User: The target is a DUF1330 domain-containing protein from a Chloroflexota bacterium.

Target sequence: MRASSDSSLISIPPCHHYRRTEPVCALEVELSAYLIVIDTEVSGPDVLSDFAERMTAATLEYGGKYLVRGGDIDVLGGDVSPQRVTVVEFGDADQARALLKSDVFAELSKVRNTAARGNTMIVEGV

Starting minibinder: METLAEELRRRIARGWGRSAVLLDRPVSPGLRRELRELVELGNALAQRFIRLKRAGALDRRGPNPRESLEQFRRDLDEFEARVERAAREAAR

Folding the sequences together gives this model.
Amino acid sequence: MRASSDSSLISIPPCHHYRRTEPVCALEVELSAYLIVIDTEVSGPDVLSDFAERMTAATLEYGGKYLVRGGDIDVLGGDVSPQRVTVVEFGDADQARALLKSDVFAELSKVRNTAARGNTMIVEGV
Amino acid sequence: METLAEELRRRIARGWGRSAVLLDRPVSPGLRRELRELVELGNALAQRFIRLKRAGALDRRGPNPRESLEQFRRDLDEFEARVERAAREAAR
């Protein structure tokens, strides 16, 4: 029976037990920001396991949500031939910049740079 | 002293990150399918973790509006076990 545990998660609607007296979410939405990492060369995958753990933990701590991580890539044109693409969504650009300015990110970037090459960028969404 | 939130974040990050790194290795098609499933499961666990944290379920004083912490911990245990098996297979 695939539905019973999932239906218990749905049985607590936010409006019934969530005492909202005004519609706040539409007026306070910040534009999302996206950290995009395009790895064109990964030369040391075996040494990256501890890095991956630490980077993932830091990303989550700063409010990042992974949207793309290690999925198959279908290159439709252009000169870029990426081996791996990572996309992380943040609630706003300030959150993404806070991660990028952190000491932990600086340390982890040095480790990554010994084992991978690519481009890293922040892009604001709509 | 590590809080519950810090523990759960670290454990998700370890298994999820390890699965993603293993996809860079030359592994069998079956193992590759398992690793991709594990990356997807890691993402789902991370989203459940964020929801639990937002609801205050990790602070012992908050409500648990969407899912039980106990079920989340069991699912995380299973995820970690699957990642460990996949990692051992990839090492052969």

All structures and binding effects here come from computation rather than measurement.

What do L23A and A46V do to the binder?

Advisor: They are expected to reduce affinity greatly. Leu23 in the first helix and Ala46 in the second only graze the target's Gly70 and Leu60, respectively. The new design has no reliable placement, and those light contacts don't explain why.

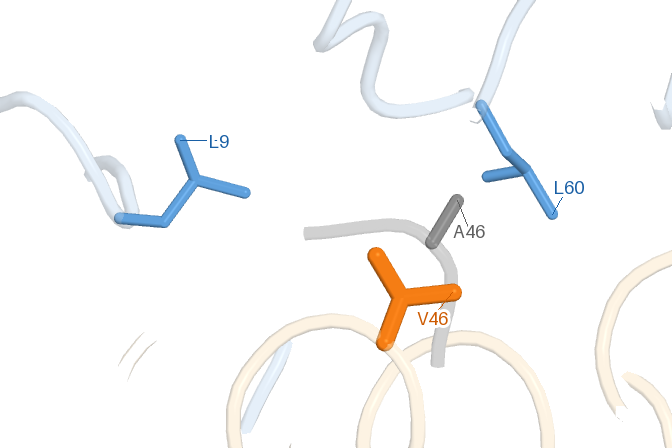
A46V near the target's Leu60, with the old side chain gray, the new one orange and target residues blue. Here and below, any dashes link polar atoms that lie close in one sampled model; the description keeps to bonds found in a majority of the models.

User: What about A46G with I50L?

Advisor: This pair is expected to enhance affinity and becomes the running best. In the second helix, Gly46 still skims the target's Leu60, while Leu50 reaches Leu60 and Gly63, where isoleucine made no steady contact. The binder's Asn43 also gains a hydrogen bond to the target's Tyr66 backbone. Leucine's shape may fit better, though either substitution could be responsible.

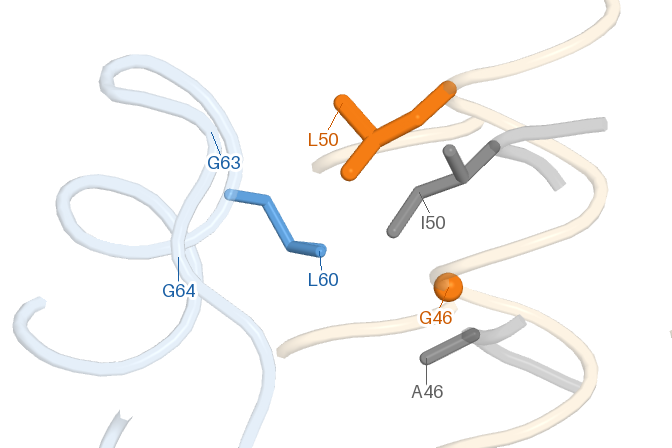
I50L and A46G beside the target's Leu60, Gly63 and Gly64.

User: And adding L23N and K53R?

Advisor: Affinity is expected to rise, so both carry forward. Leu23 rested against the target's Gly70, whereas Asn23 hydrogen-bonds to the Arg69 backbone. In the second helix, Arg53 forms a salt bridge with the target's Glu61, where lysine had no lasting contact. Either polar link could help.

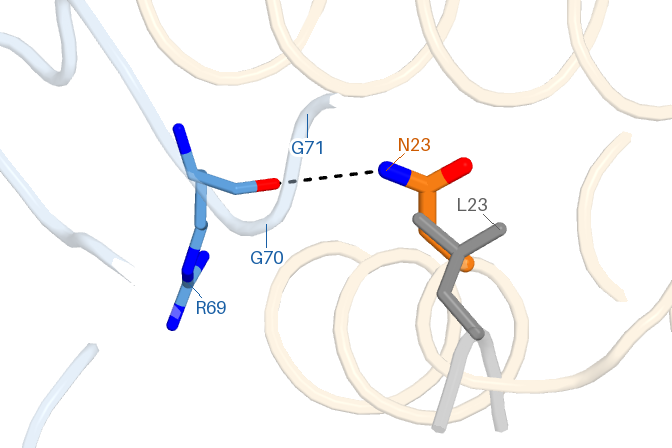
L23N beside the target's Arg69, Gly70 and Gly71.

User: How do L4A and N43D fare?

Advisor: They are expected to reduce affinity sharply, and the binder no longer docks convincingly. Its Leu4 had no steady target contact, but Asn43 lay against the target's Lys65 and bonded to the Tyr66 backbone. Aspartate lacks asparagine's hydrogen-bond donor, which may matter, although shortening Leu4 could also disturb the binder's fold.

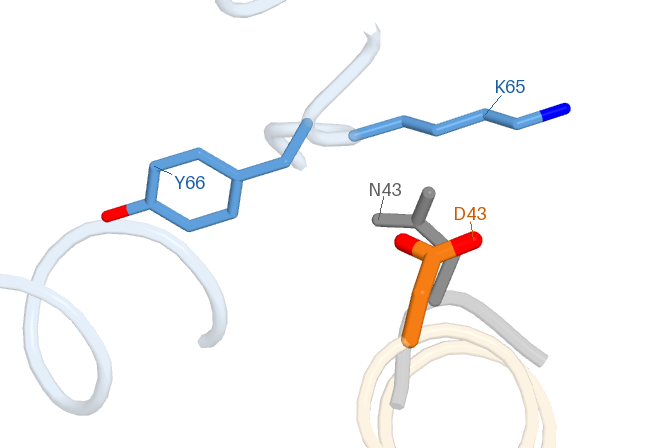
N43D beside the target's Lys65 and Tyr66.

User: What happens with G17E and V39Y?

Advisor: A large loss of affinity is expected. Gly17 in the first helix sat lightly against the target's Ala52, Glu53, Thr56 and Arg69, and Val39 in the second brushed Tyr66 and Arg69. Both grow considerably, and no dependable complex emerges. Crowding at either position is possible.

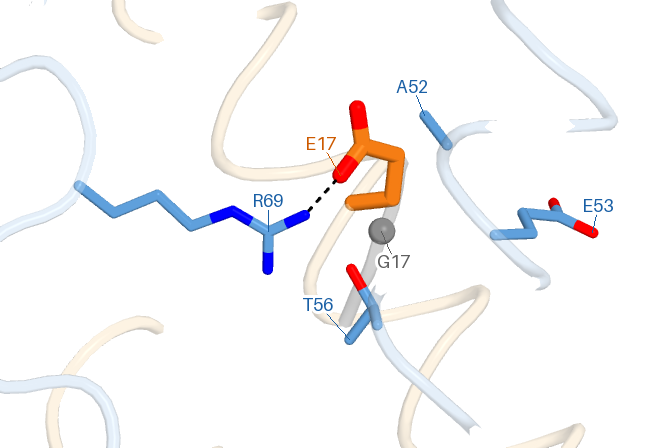
G17E near the target's Ala52, Glu53, Thr56 and Arg69.

User: What about W16L alone?

Advisor: It is expected to enhance affinity and joins the running best. In the first helix, tryptophan contacted the target's Thr56, Leu60 and Tyr66, and leucine keeps the first two. Other binder residues lose contact with Leu60, so the contacts don't explain the gain. Perhaps a smaller hydrophobic side chain seats more easily.

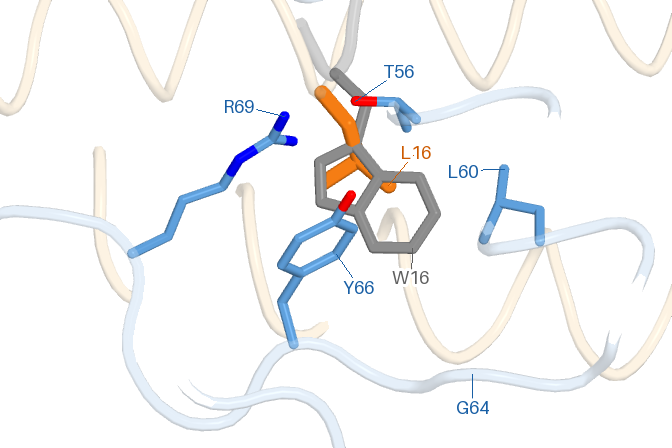
W16L among the target's Thr56, Leu60, Tyr66 and Arg69.

User: And Q47E?

Advisor: Predicted affinity is essentially unchanged, so Gln47 stays. From the second helix, it hydrogen-bonds to the target's Gly63 backbone and leans on Lys65. Glutamate only brushes Lys65, and the binder's Arg14 loses its salt bridge to the target's Glu53. Neither bond appears essential.

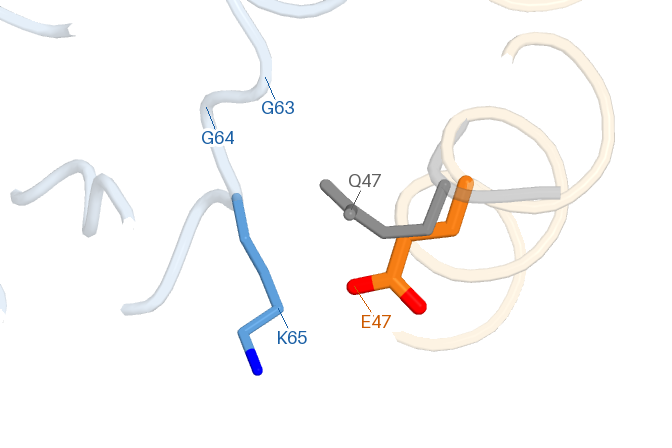
Q47E beside the target's Gly63, Gly64 and Lys65.

User: What comes of R9N with N43R?

Advisor: Together they are expected to reduce affinity greatly, leaving no trustworthy binding arrangement. Arg9 in the first helix had a salt bridge with the target's Glu61, while Asn43 nestled against Lys65 and Tyr66, bonding to the latter's backbone. A long, positive arginine may suit that spot poorly, but R9N could share the blame.

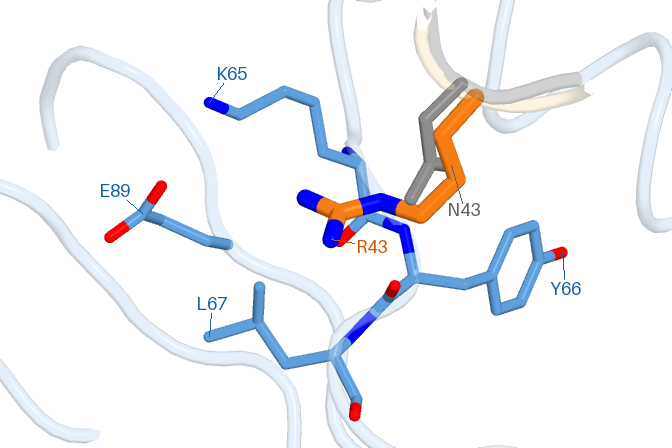
N43R, laid onto the earlier design's pose, near the target's Lys65 and Tyr66.

User: Suppose Q47E comes with A13T?

Advisor: Expected affinity falls steeply. Thr13 in the first helix keeps alanine's contacts with the target's Thr56 and Ala57 and adds Leu60, while Glu47 trades its Gly63 hydrogen bond for a salt bridge with Lys65. The binder's Ile12 and Arg14 lose their target contacts. Since Q47E alone was neutral, the branched threonine is the likely cause, perhaps wedging the helices apart.

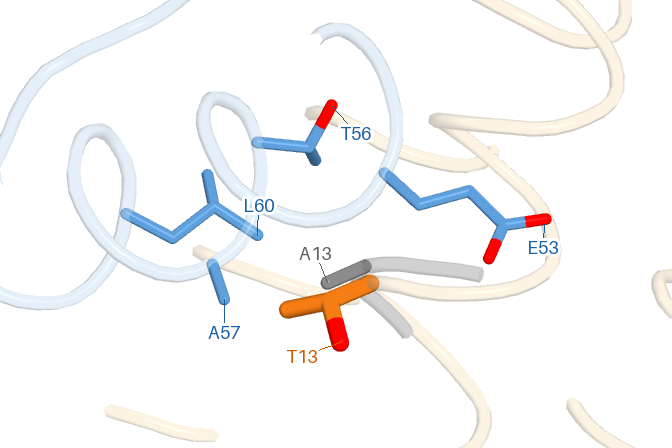
A13T facing the target's Thr56, Ala57 and Leu60.

User: How about L16W and R53K?

Advisor: These reversions are expected to reduce affinity greatly. Trp16 regains the target's Tyr66, but Lys53 gives up arginine's salt bridge and hardly reaches Glu61. The binder's Arg9, Asn23 and Arg32 lose polar links too. Leucine already outperformed tryptophan on its own, so R53K need not explain the whole loss.

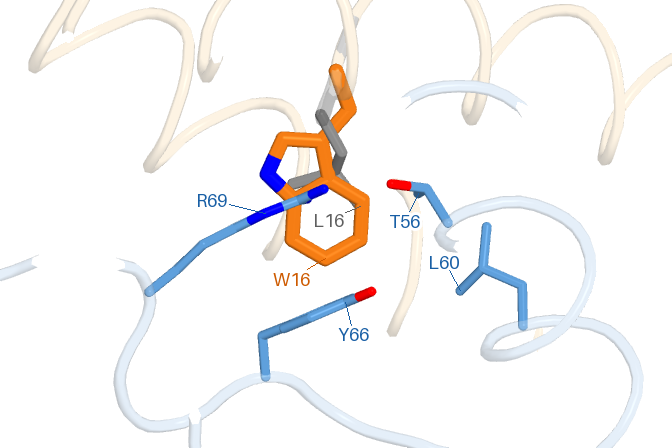
L16W among the target's Thr56, Leu60, Tyr66 and Arg69.

User: What do R9L, G17E, D24E and R54E do together?

Advisor: They are expected to enhance affinity, and all enter the running best. Leu9 swaps a salt bridge for packing against the target's Ala57 and Glu61. Glu17 fills space beside Ala52 and Thr56, hydrogen-bonds to Thr56 and pairs with Arg69. Glu24, late in the first helix, keeps aspartate's salt bridge to Arg84 and also reaches Arg69 and Gly70. Position 54 has no steady contact either way, and Asn23 loses its backbone bond.

The acids plausibly complement the target's arginines, though no substitution is isolated. Glu17 fits here, which casts suspicion on V39Y in the earlier pairing.

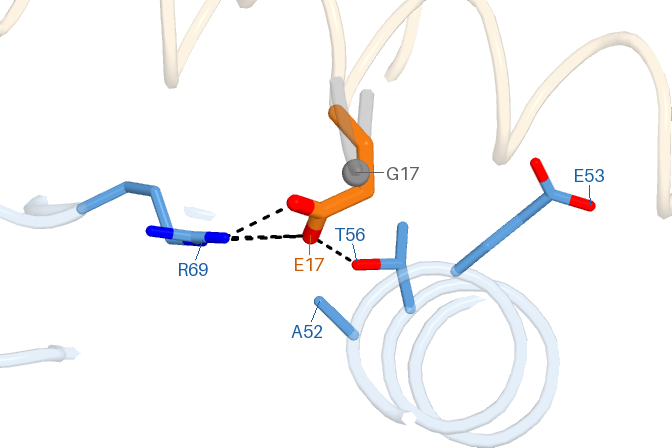
G17E beside the target's Ala52, Glu53, Thr56 and Arg69.

User: And going back with L9R and E24D?

Advisor: That is expected to reduce affinity. Arg9 recovers its salt bridge to the target's Glu61, but Asp24 bonds to the Gly71 backbone instead of bridging Arg69 and Arg84. Packing also disappears between the binder's Leu16 and Tyr66, and between its Arg53 and Glu61. Glutamate's extra reach may matter, as may leucine's fit.

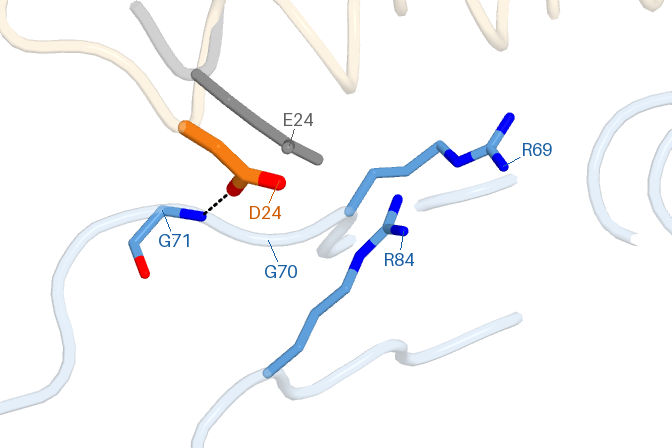
E24D near the target's Arg69, Gly70, Gly71 and Arg84.

User: What about L9F with G42F?

Advisor: The predicted drop in affinity is large. Phe9 keeps the target's Ala57 but shifts from Glu61 to Leu60. In the second helix, Gly42 only grazed Leu60, whereas Phe42 presses against Thr56, Leu60 and Tyr66. The binder's Ile12 and Leu16 lose Leu60, suggesting that the rings displace useful packing.

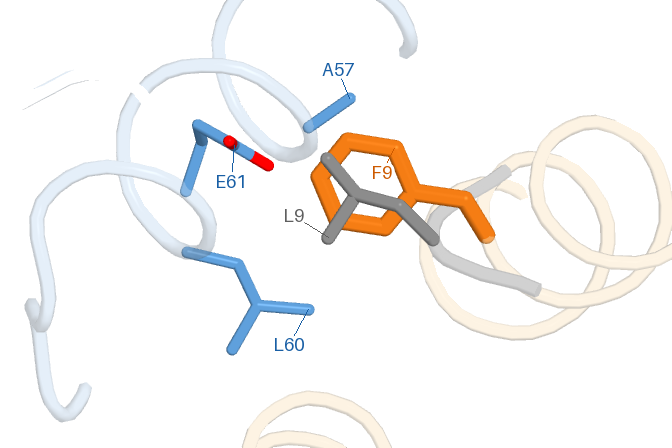
L9F beside the target's Ala57, Leu60 and Glu61.

User: How do R14L and E17K compare?

Advisor: Expected affinity stays about level, and neither is kept. Leu14 rests on the target's Glu53 as arginine did. Lys17 lies against Ala52 and Glu53, giving up glutamate's bonds to Thr56 and Arg69, and the binder's Glu24 loses Arg69 too. Those bonds seem dispensable, unless Leu14 compensates.

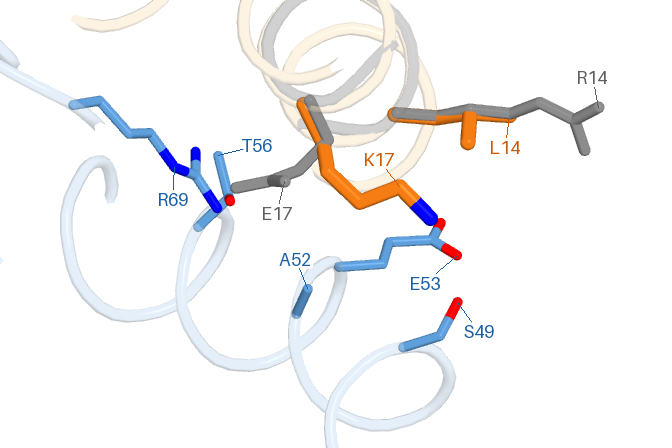
E17K and R14L near the target's Ala52, Glu53, Thr56 and Arg69.

User: And E17L with L50M?

Advisor: Little change in affinity is expected, so the running best stands. Leu17 replaces glutamate's polar bonds with packing against the target's Ala52 and Glu53, while Met50 touches Glu61 just as leucine now does. Position 17 appears to accept quite different chemistries.

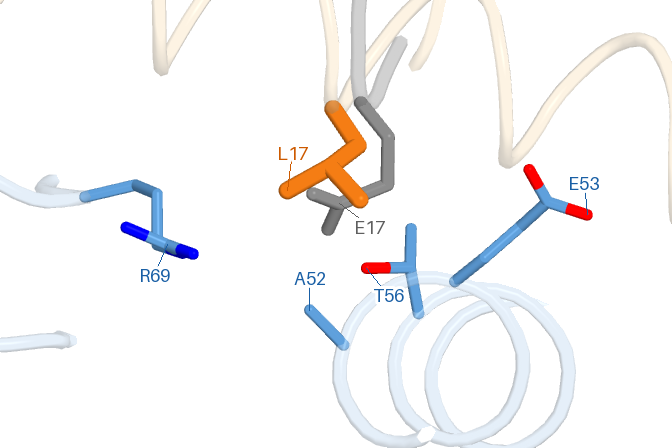
E17L beside the target's Ala52, Glu53, Thr56 and Arg69.

User: What about L9R with R14E?

Advisor: This design is expected to reduce affinity. Arg9 again pairs with the target's Glu61, while Glu14 puts a negative charge beside Glu53, probably causing repulsion. As with the previous L9R, the binder's Leu16 and Arg53 lose some packing, so arginine may contribute as well.

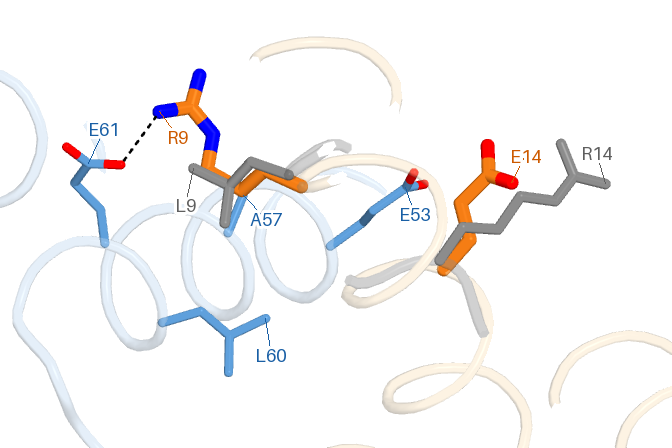
L9R and R14E facing the target's Glu53, Ala57, Leu60 and Glu61.

User: Which design is best overall, and what does this target want?

Advisor: The best carries R9L, W16L, G17E, L23N, D24E, A46G, I50L, K53R and R54E. It has a confidently modelled interface and far better predicted affinity than the start.

Its sequence: METLAEELLRRIARGLERSAVLNERPVSPGLRRELRELVELGNALGQRFLRLREAGALDRRGPNPRESLEQFRRDLDEFEARVERAAREAAR

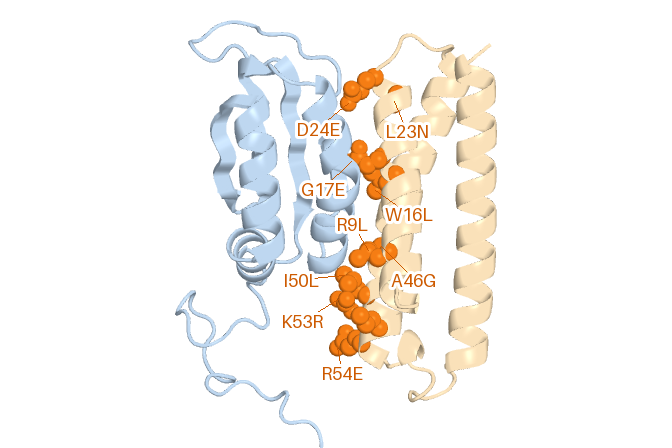
The final complex, with the target pale blue, the binder pale orange and side chains that differ from the start as orange spheres.

Against the target's helix around Thr56, Ala57 and Leu60, the predictions favor modest hydrophobic side chains: the binder's Leu9, Ile12, Ala13 and Leu16. Beside the target's Glu61, they favor Arg53, with leucine or methionine at 50. Along the target's strands, they favor Asn43 bonding to the Tyr66 backbone and Glu24 reaching Arg69 and Arg84. Binder positions 17 and 47 are more forgiving.

The predictions argue against tryptophan at 16 and threonine at 13. On less certain evidence from paired substitutions, they also disfavor aromatic rings at 9, 39 or 42, replacing Asn43 with a charged residue, and an acid at 14 facing the target's Glu53.